# Substitutions in a nanobody against a RelE/ParE family toxin

The target was a type II toxin-antitoxin system RelE/ParE family toxin from Alphaproteobacteria.

Target sequence: MKPYRVRYRPQAEADLDAIHDWLANVASTSRADAYVDQIIAHCDSFADLPHRGTMRDDLAPGLRTTPWRKRLTIGFRVFEEVREVAVVFIAWRGRNIDDIAELD

Starting nanobody, numbered sequentially along its chain: QVQLQESGGGLVQPGGSLRLSCAASGSISSFDILGWYRQAPGKQRELVAAIYSDGSTEYADSVKGRFTISRDNAKNTVYLQMNSLKPEDTAVYYCTAYLYEEKTLYWGQGTQVTVSS

Modelled complex:
Amino acid sequence: MKPYRVRYRPQAEADLDAIHDWLANVASTSRADAYVDQIIAHCDSFADLPHRGTMRDDLAPGLRTTPWRKRLTIGFRVFEEVREVAVVFIAWRGRNIDDIAELD
Amino acid sequence: QVQLQESGGGLVQPGGSLRLSCAASGSISSFDILGWYRQAPGKQRELVAAIYSDGSTEYADSVKGRFTISRDNAKNTVYLQMNSLKPEDTAVYYCTAYLYEEKTLYWGQGTQVTVSS
């Protein structure tokens, strides 16, 4: 079975930049780099196992969401014909960024 | 080379319980994601449960409240406690381990779970 291609939509890229900028400001650039790398590594894993998460057709057609480490909700869509996973957004789960300081 | 071996599958009546175990040849504390996937005939593999290195978990909506993933790092074993089993839980269950740095998903050979009266 061929793996899916993972691509990041402009909103998801902007979300990653915002997470990086915020964490670099409240903690350090090193922690921001590491955290964003972990998010990207996790999203890239959808290439092997895209059929996951909760269907959220109520928010947008084909949208799926999955939590990550109690802090983020990742929104994505799976396009079966082209075997692609589109990461649409990466959002805080309504939590204060202070919880990020516990990531090491 | 990492090897994963599942056990604990079998035939069970609706409403029953099973506990799956997955023994790893290496330390499970080194993996970023440990998990259980399942595949029913004619369907794609789907995530059932995952546990991350920080202890957080993820579950498929269809199993929330009924299944619990856990790990015992000292025994290099991952568990899936399956309660209130339903016929739609019938599938081959695979233990998995993932390393972000290697971008590699390791699979066990699978264990059959059949829920039927």

All structures and binding outcomes described here were computed predictions, not laboratory measurements.

1. Carrying Lys103 to Ser in CDR3, the binder was predicted to bind worse than the starting design, which remained the incumbent. Lys103 had only grazed the target's Asp44, and with serine the nanobody could not be placed reliably on the toxin. A long, positively charged side chain can attract a carboxylate even with little direct contact, so the short, neutral serine may have given up a useful attraction.

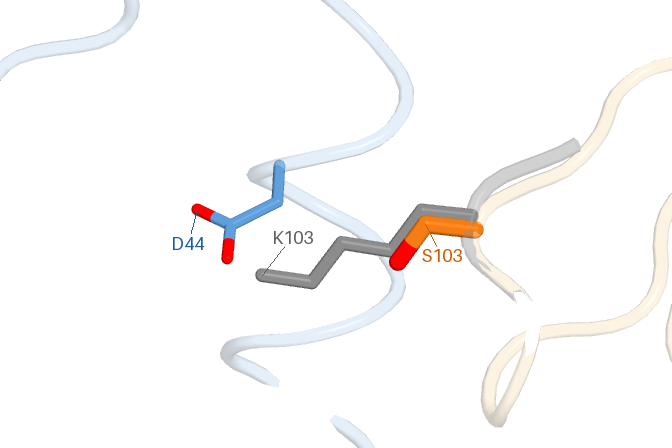
Binder Lys103 to Ser beside target Asp44, overlaid on the earlier pose, with the old side chain gray, the new one orange and the target blue. Each close-up shows one of several predicted models, with close polar atoms joined by dashes; the description keeps to bonds found in a majority of the models.

2. With the incumbent as the baseline, Glu58 to Tyr in CDR2 lowered predicted affinity for the target. Glu58 had formed a salt bridge with the target's Arg52, hydrogen-bonded to its Thr66 and rested against its Pro67. The candidate had no dependable binding geometry. Tyrosine can pack and form hydrogen bonds, but it is bulkier and uncharged, which probably made it a poorer partner for the arginine.

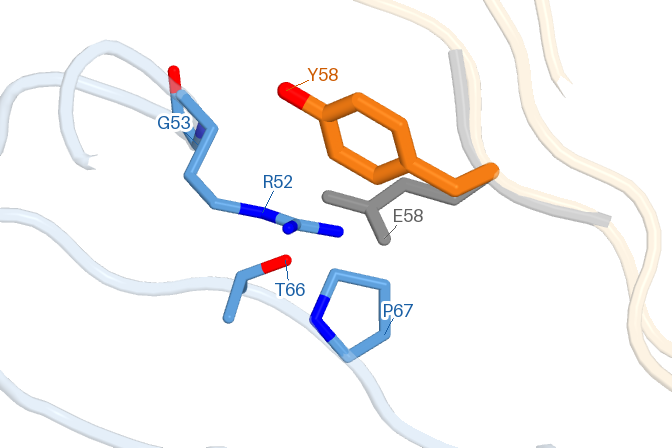
Binder Glu58 to Tyr, overlaid on the earlier pose, with target Arg52, Gly53, Thr66 and Pro67.

3. Here Tyr98 to Thr in CDR3 lowered predicted binding. The tyrosine had lain against Ser45 on a target helix, and without it the binder's placement became uncertain. Threonine keeps a hydroxyl but has neither the reach nor the broad face of the ring, so it probably could not cover the same surface.

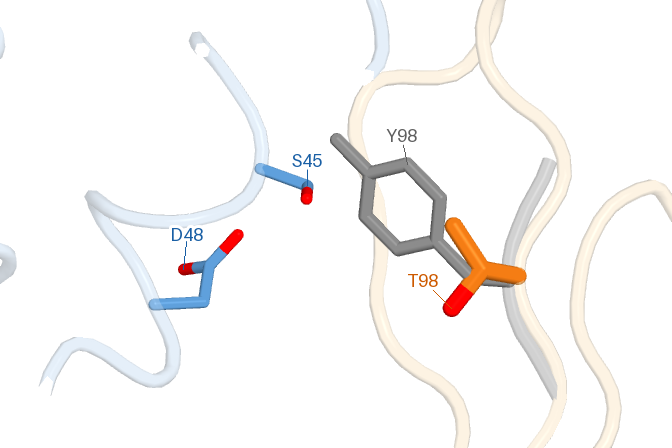
Binder Tyr98 to Thr, overlaid on the earlier pose, with target Ser45 and Asp48.

4. Carrying Tyr52 to Asp and Ser56 to Tyr, both in CDR2, the binder was predicted to bind far better than the incumbent. Tyr52 had leaned on the target's His42, whereas Asp52 formed a salt bridge with the target's Arg52. Ser56 had touched target Lys70, whereas Tyr56 lay against target Pro67, and proline rings make good partners for aromatic faces. The pose also shifted. Binder Ile33 met target Leu49, and binder Tyr37 reached target Met1 and hydrogen-bonded to the backbone of target Asp48. Meanwhile, binder Gln44 stopped packing against target His51, and binder Asp61 let go of target Thr54. The charge pairing, ring packing and repositioning may all have helped, so neither substitution could take the credit alone. Both were carried forward in the new incumbent.

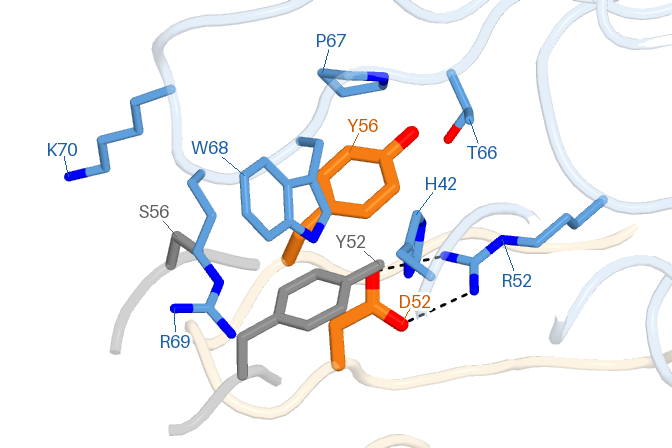
Binder Tyr52 to Asp and Ser56 to Tyr, among target residues including His42, Arg52, Pro67 and Lys70.

5. Against the new incumbent, Asp52 to Trp together with Tyr56 to Trp greatly lowered predicted affinity. No convincing complex emerged. The change removed the carboxylate that had paired with target Arg52 and enlarged the ring that had rested on target Pro67. Lost charge, crowding in CDR2 or both could have been responsible.

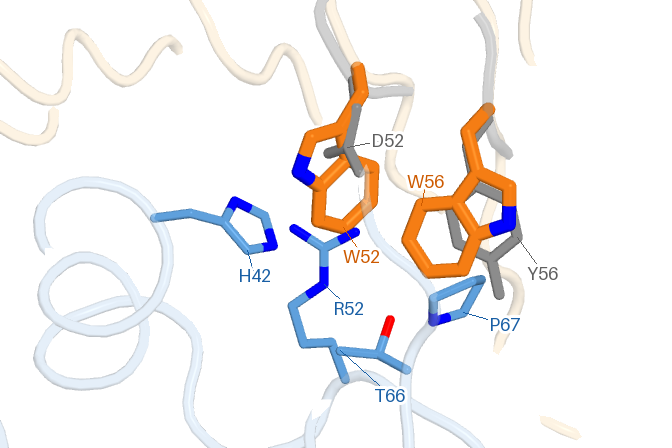
Binder Asp52 to Trp and Tyr56 to Trp, overlaid on the earlier pose, with target His42, Arg52, Thr66 and Pro67.

6. Here Glu102 to Lys in CDR3 raised predicted binding. Neither side chain made a lasting contact with the toxin, so the contacts did not explain the gain. One possibility is that reversing the charge suited a loop lying near the target's acidic Asp44 and Asp48. Lys102 became part of the incumbent.

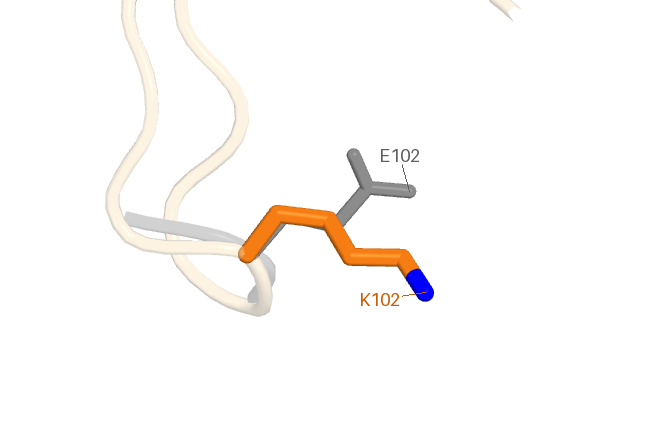
Binder Glu102 to Lys, with no target residue near enough to be drawn.

7. Carrying Asp52 to Tyr in CDR2 and Leu105 to Glu in CDR3, the binder was expected to bind far worse than the incumbent. Its position on the toxin was unresolved. Restoring tyrosine removed the charge that had engaged target Arg52, while glutamate put an acid where leucine had packed against target Asp48. A lost attraction and a new repulsion were both plausible, but their effects could not be separated.

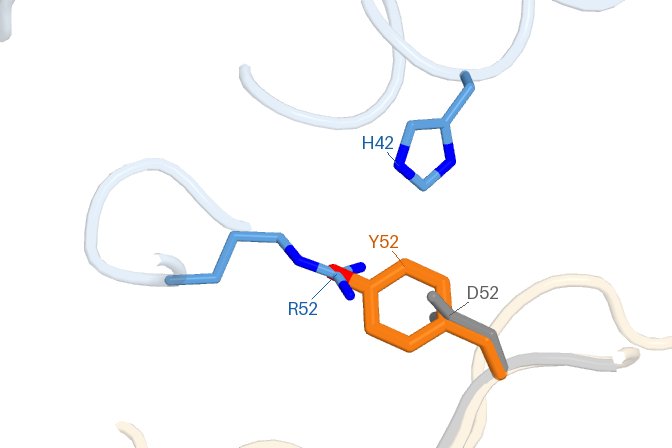
Binder Asp52 to Tyr, overlaid on the earlier pose, with target His42 and Arg52.

8. With the incumbent as the baseline, Tyr98 to Phe and Tyr100 to Trp in CDR3 sharply lowered computed affinity. Tyr98 had covered the target's Ser45 and Asp48, while Tyr100 had packed against its Ala41 and His42 and hydrogen-bonded to that histidine. Although both positions stayed aromatic, the candidate found no reliable fit. This stretch of helix may depend on the hydroxyls, the exact ring shapes or both.

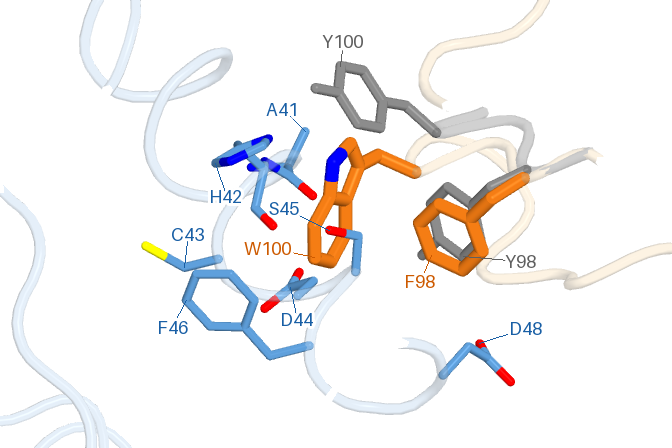
Binder Tyr98 to Phe and Tyr100 to Trp, overlaid on the earlier pose, with target residues including Ala41, His42, Ser45 and Asp48.

9. Here Asp52 to Asn and Asp54 to Trp in CDR2 greatly lowered predicted binding. Asp52 had paired with target Arg52, whereas Asp54 had only brushed target Arg69, and the candidate's own contacts were too uncertain to read. Asparagine has nearly the shape of aspartate without its charge, which suggested that the charge mattered. However, the bulky tryptophan could also have done harm.

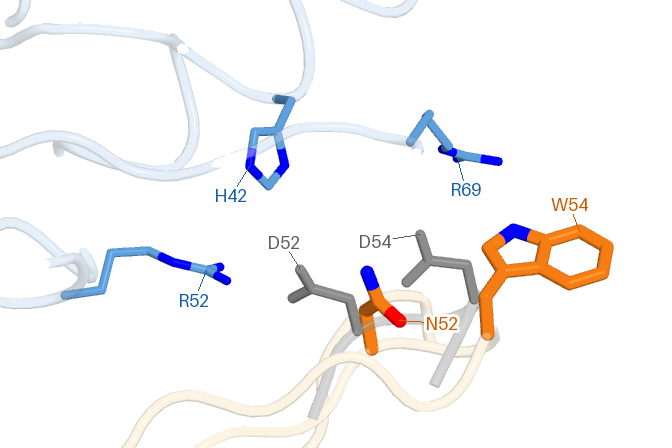
Binder Asp52 to Asn and Asp54 to Trp, overlaid on the earlier pose, with target His42, Arg52 and Arg69.

10. Carrying Leu105 to Ala in CDR3, the binder was predicted to bind far worse than the incumbent. Alanine still touched target Asp48 and even added a hydrogen bond to it through its own backbone. In the framework, binder Gln44 gained contacts with target His51 and Glu80, and binder Leu47 formed a backbone hydrogen bond with that histidine. However, the salt bridge from binder Asp52 to target Arg52 disappeared, as did the packing of binder Ile33 on target Leu49 and of binder Tyr56 on target Pro67. Leucine's bulk may have held the nanobody at an angle that allowed those interactions.

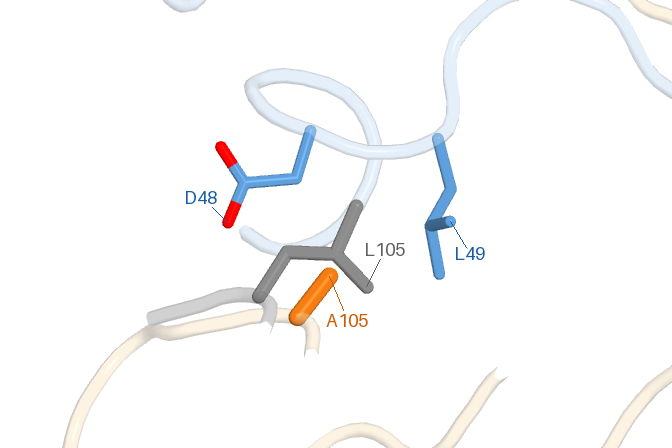
Binder Leu105 to Ala, with target Asp48 and Leu49.

11. Relative to the incumbent, Ile33 to Thr in CDR1 and Tyr98 to Leu in CDR3 lowered modelled affinity by a wide margin. Ile33 had made a hydrophobic contact with target Leu49, and Tyr98 had lain across target Ser45 and Asp48. The candidate had no trustworthy placement. A smaller, more polar residue at 33 and the loss of the ring at 98 could each have loosened the packing.

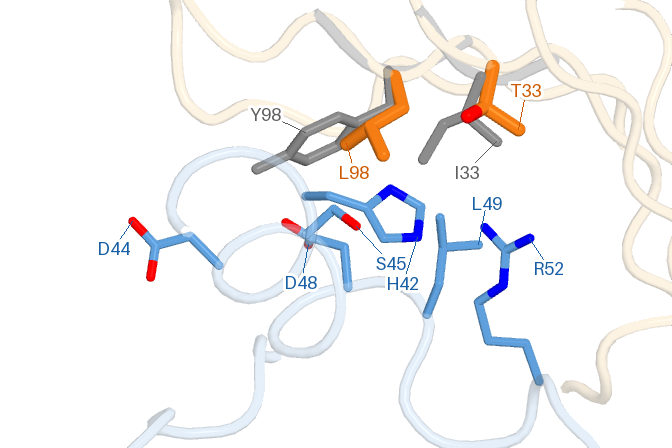
Binder Ile33 to Thr and Tyr98 to Leu, overlaid on the earlier pose, with target residues including Ser45, Asp48 and Leu49.

12. Here Tyr100 to Phe in CDR3 sharply lowered predicted binding. The substitution removed only a hydroxyl, leaving a ring that could in principle still cover target Ala41 and His42, yet the arrangement of the complex became uncertain. This pointed to the tyrosine's hydrogen bond with His42 as an important anchor.

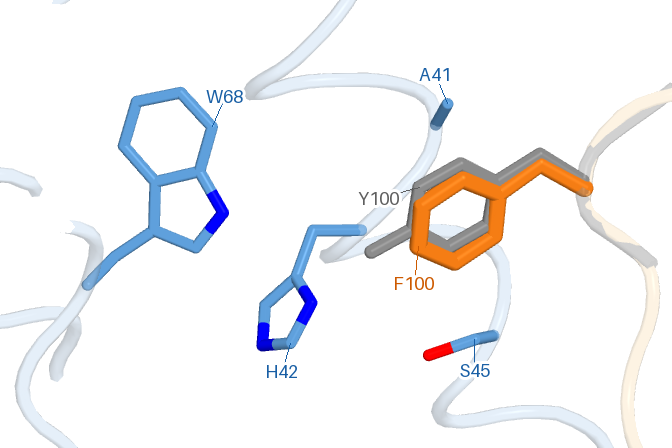
Binder Tyr100 to Phe, with target Ala41, His42, Ser45 and Trp68.

13. Carrying Tyr100 to Leu, the binder was expected to bind much worse than the incumbent. It settled into no clear orientation. Leucine is hydrophobic, but it offers neither a flat ring for target Ala41 and His42 nor a polar tip for the histidine. Hydrophobic bulk alone seemed insufficient here.

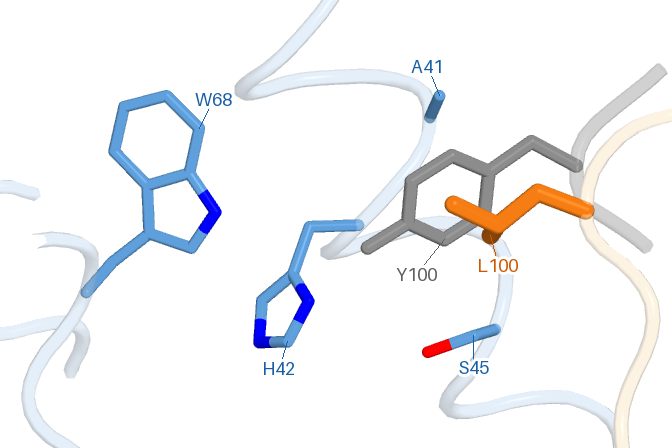
Binder Tyr100 to Leu, with target Ala41, His42, Ser45 and Trp68.

14. With the incumbent as the baseline, Tyr100 to Asp greatly lowered predicted affinity. Again, no dependable complex formed. Aspartate can hydrogen-bond to histidine, but it is much shorter than tyrosine and would bring a negative charge toward an acidic helix. Together with phenylalanine and leucine, it suggested that target His42 was best served by a hydroxyl held out on a ring.

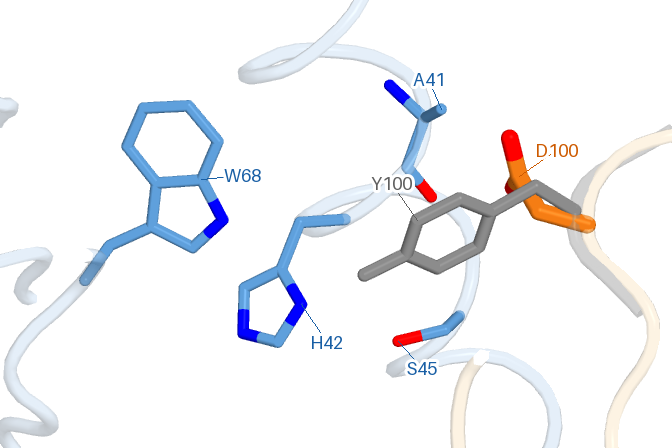
Binder Tyr100 to Asp, overlaid on the earlier pose, with target Ala41, His42, Ser45 and Trp68.

15. Here Gly55 to Asn in CDR2 raised predicted binding. Neither residue consistently touched the toxin, so direct contacts offered no explanation. Asparagine tolerates many of the turn conformations that glycine adopts while being less flexible, and it may have steadied the loop bearing the binder's Asp52 and Tyr56. This candidate became the incumbent.

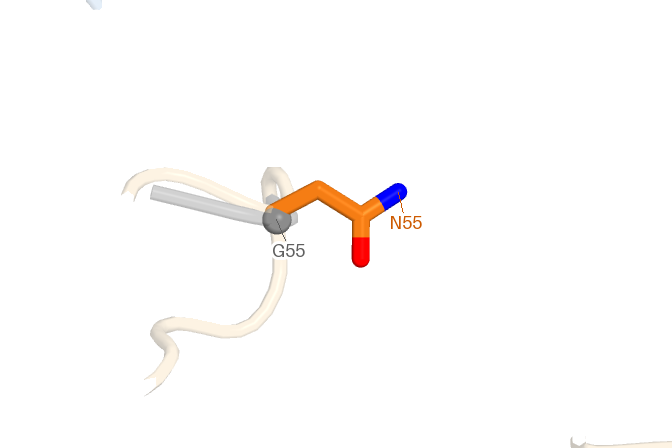
Binder Gly55 to Asn, with no target residue near enough to be drawn.

16. Carrying Asp52 to Glu, the binder was predicted to bind far worse than the incumbent. The salt bridge with target Arg52 survived, and the binder's Tyr98 and Leu105 gained packing against target Leu49. But binder Tyr37 lost its hydrogen bond to the backbone of target Asp48, and binder Glu58 lost its hydrogen bond to target Thr66. Accommodating glutamate's extra methylene may have nudged the rest of the interface out of alignment.

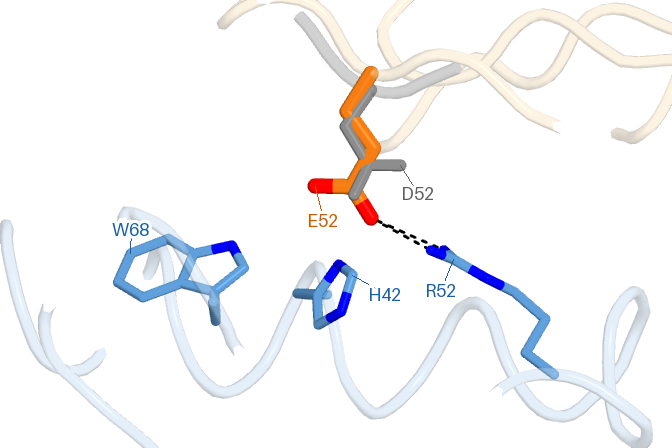
Binder Asp52 to Glu, with target His42, Arg52 and Trp68.

17. Against the incumbent, Asp52 to Ser and Asp54 to Leu greatly lowered computed affinity. The candidate could not be positioned with any certainty. Serine could not reproduce the salt bridge with target Arg52, and leucine replaced an acid at the fringe of target Arg69. Removing negative charge opposite these arginines was a likely cause, though neither substitution was tested alone.

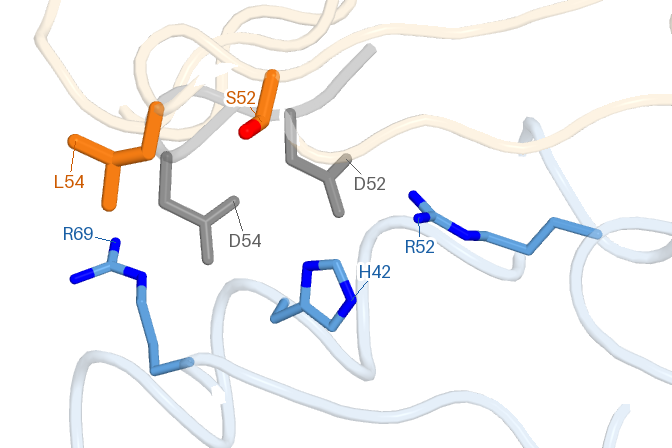
Binder Asp52 to Ser and Asp54 to Leu, overlaid on the earlier pose, with target His42, Arg52 and Arg69.

The best design overall was candidate 15, which combined Tyr52 to Asp, Gly55 to Asn, Ser56 to Tyr and Glu102 to Lys. It was predicted to bind far better than the starting nanobody, and its interface was modelled with confidence.

Final sequence: QVQLQESGGGLVQPGGSLRLSCAASGSISSFDILGWYRQAPGKQRELVAAIDSDNYTEYADSVKGRFTISRDNAKNTVYLQMNSLKPEDTAVYYCTAYLYEKKTLYWGQGTQVTVSS

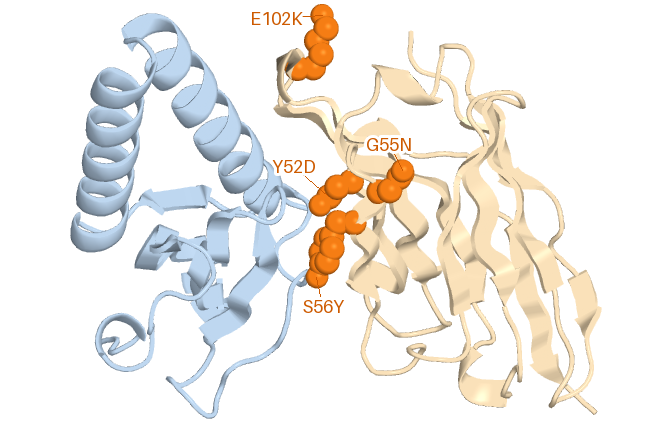
The whole final complex, with the target pale blue, the binder pale orange and the side chains that differ from the start as orange spheres.

Around the target's Arg52, the predictions favored an acidic CDR2. The binder's Asp52 and Glu58 both formed salt bridges with that arginine, and framework Leu47 packed against it. Glu58 also hydrogen-bonded to target Thr66 and the backbone of target Gly53, while binder Tyr56 supplied a ring for target Pro67.

Along the target helix, the predictions favored tyrosines at binder positions 98 and 100, with the clearest evidence for the hydroxyl of Tyr100 at target His42. They also favored a positive Lys103, which paired with target Asp44 in the final design, and a bulky Leu105 against target Asp48. The binder's Ile33 and Tyr37 covered target Leu49, Tyr37 bonded to the backbone of target Asp48, and binder Trp107 met target Met1. Asn55 and Lys102 were preferred despite making no steady contact.

The predictions argued against lengthening the binder's Asp52, replacing its Tyr100, shrinking its Tyr98 or Leu105, or removing the charge from its Glu58 or Lys103. Every candidate that neutralized Asp52 also fared far worse, although each carried another substitution. At the central positions, the favored side chains matched the target in length and hydrogen bonding as well as in charge or aromatic character.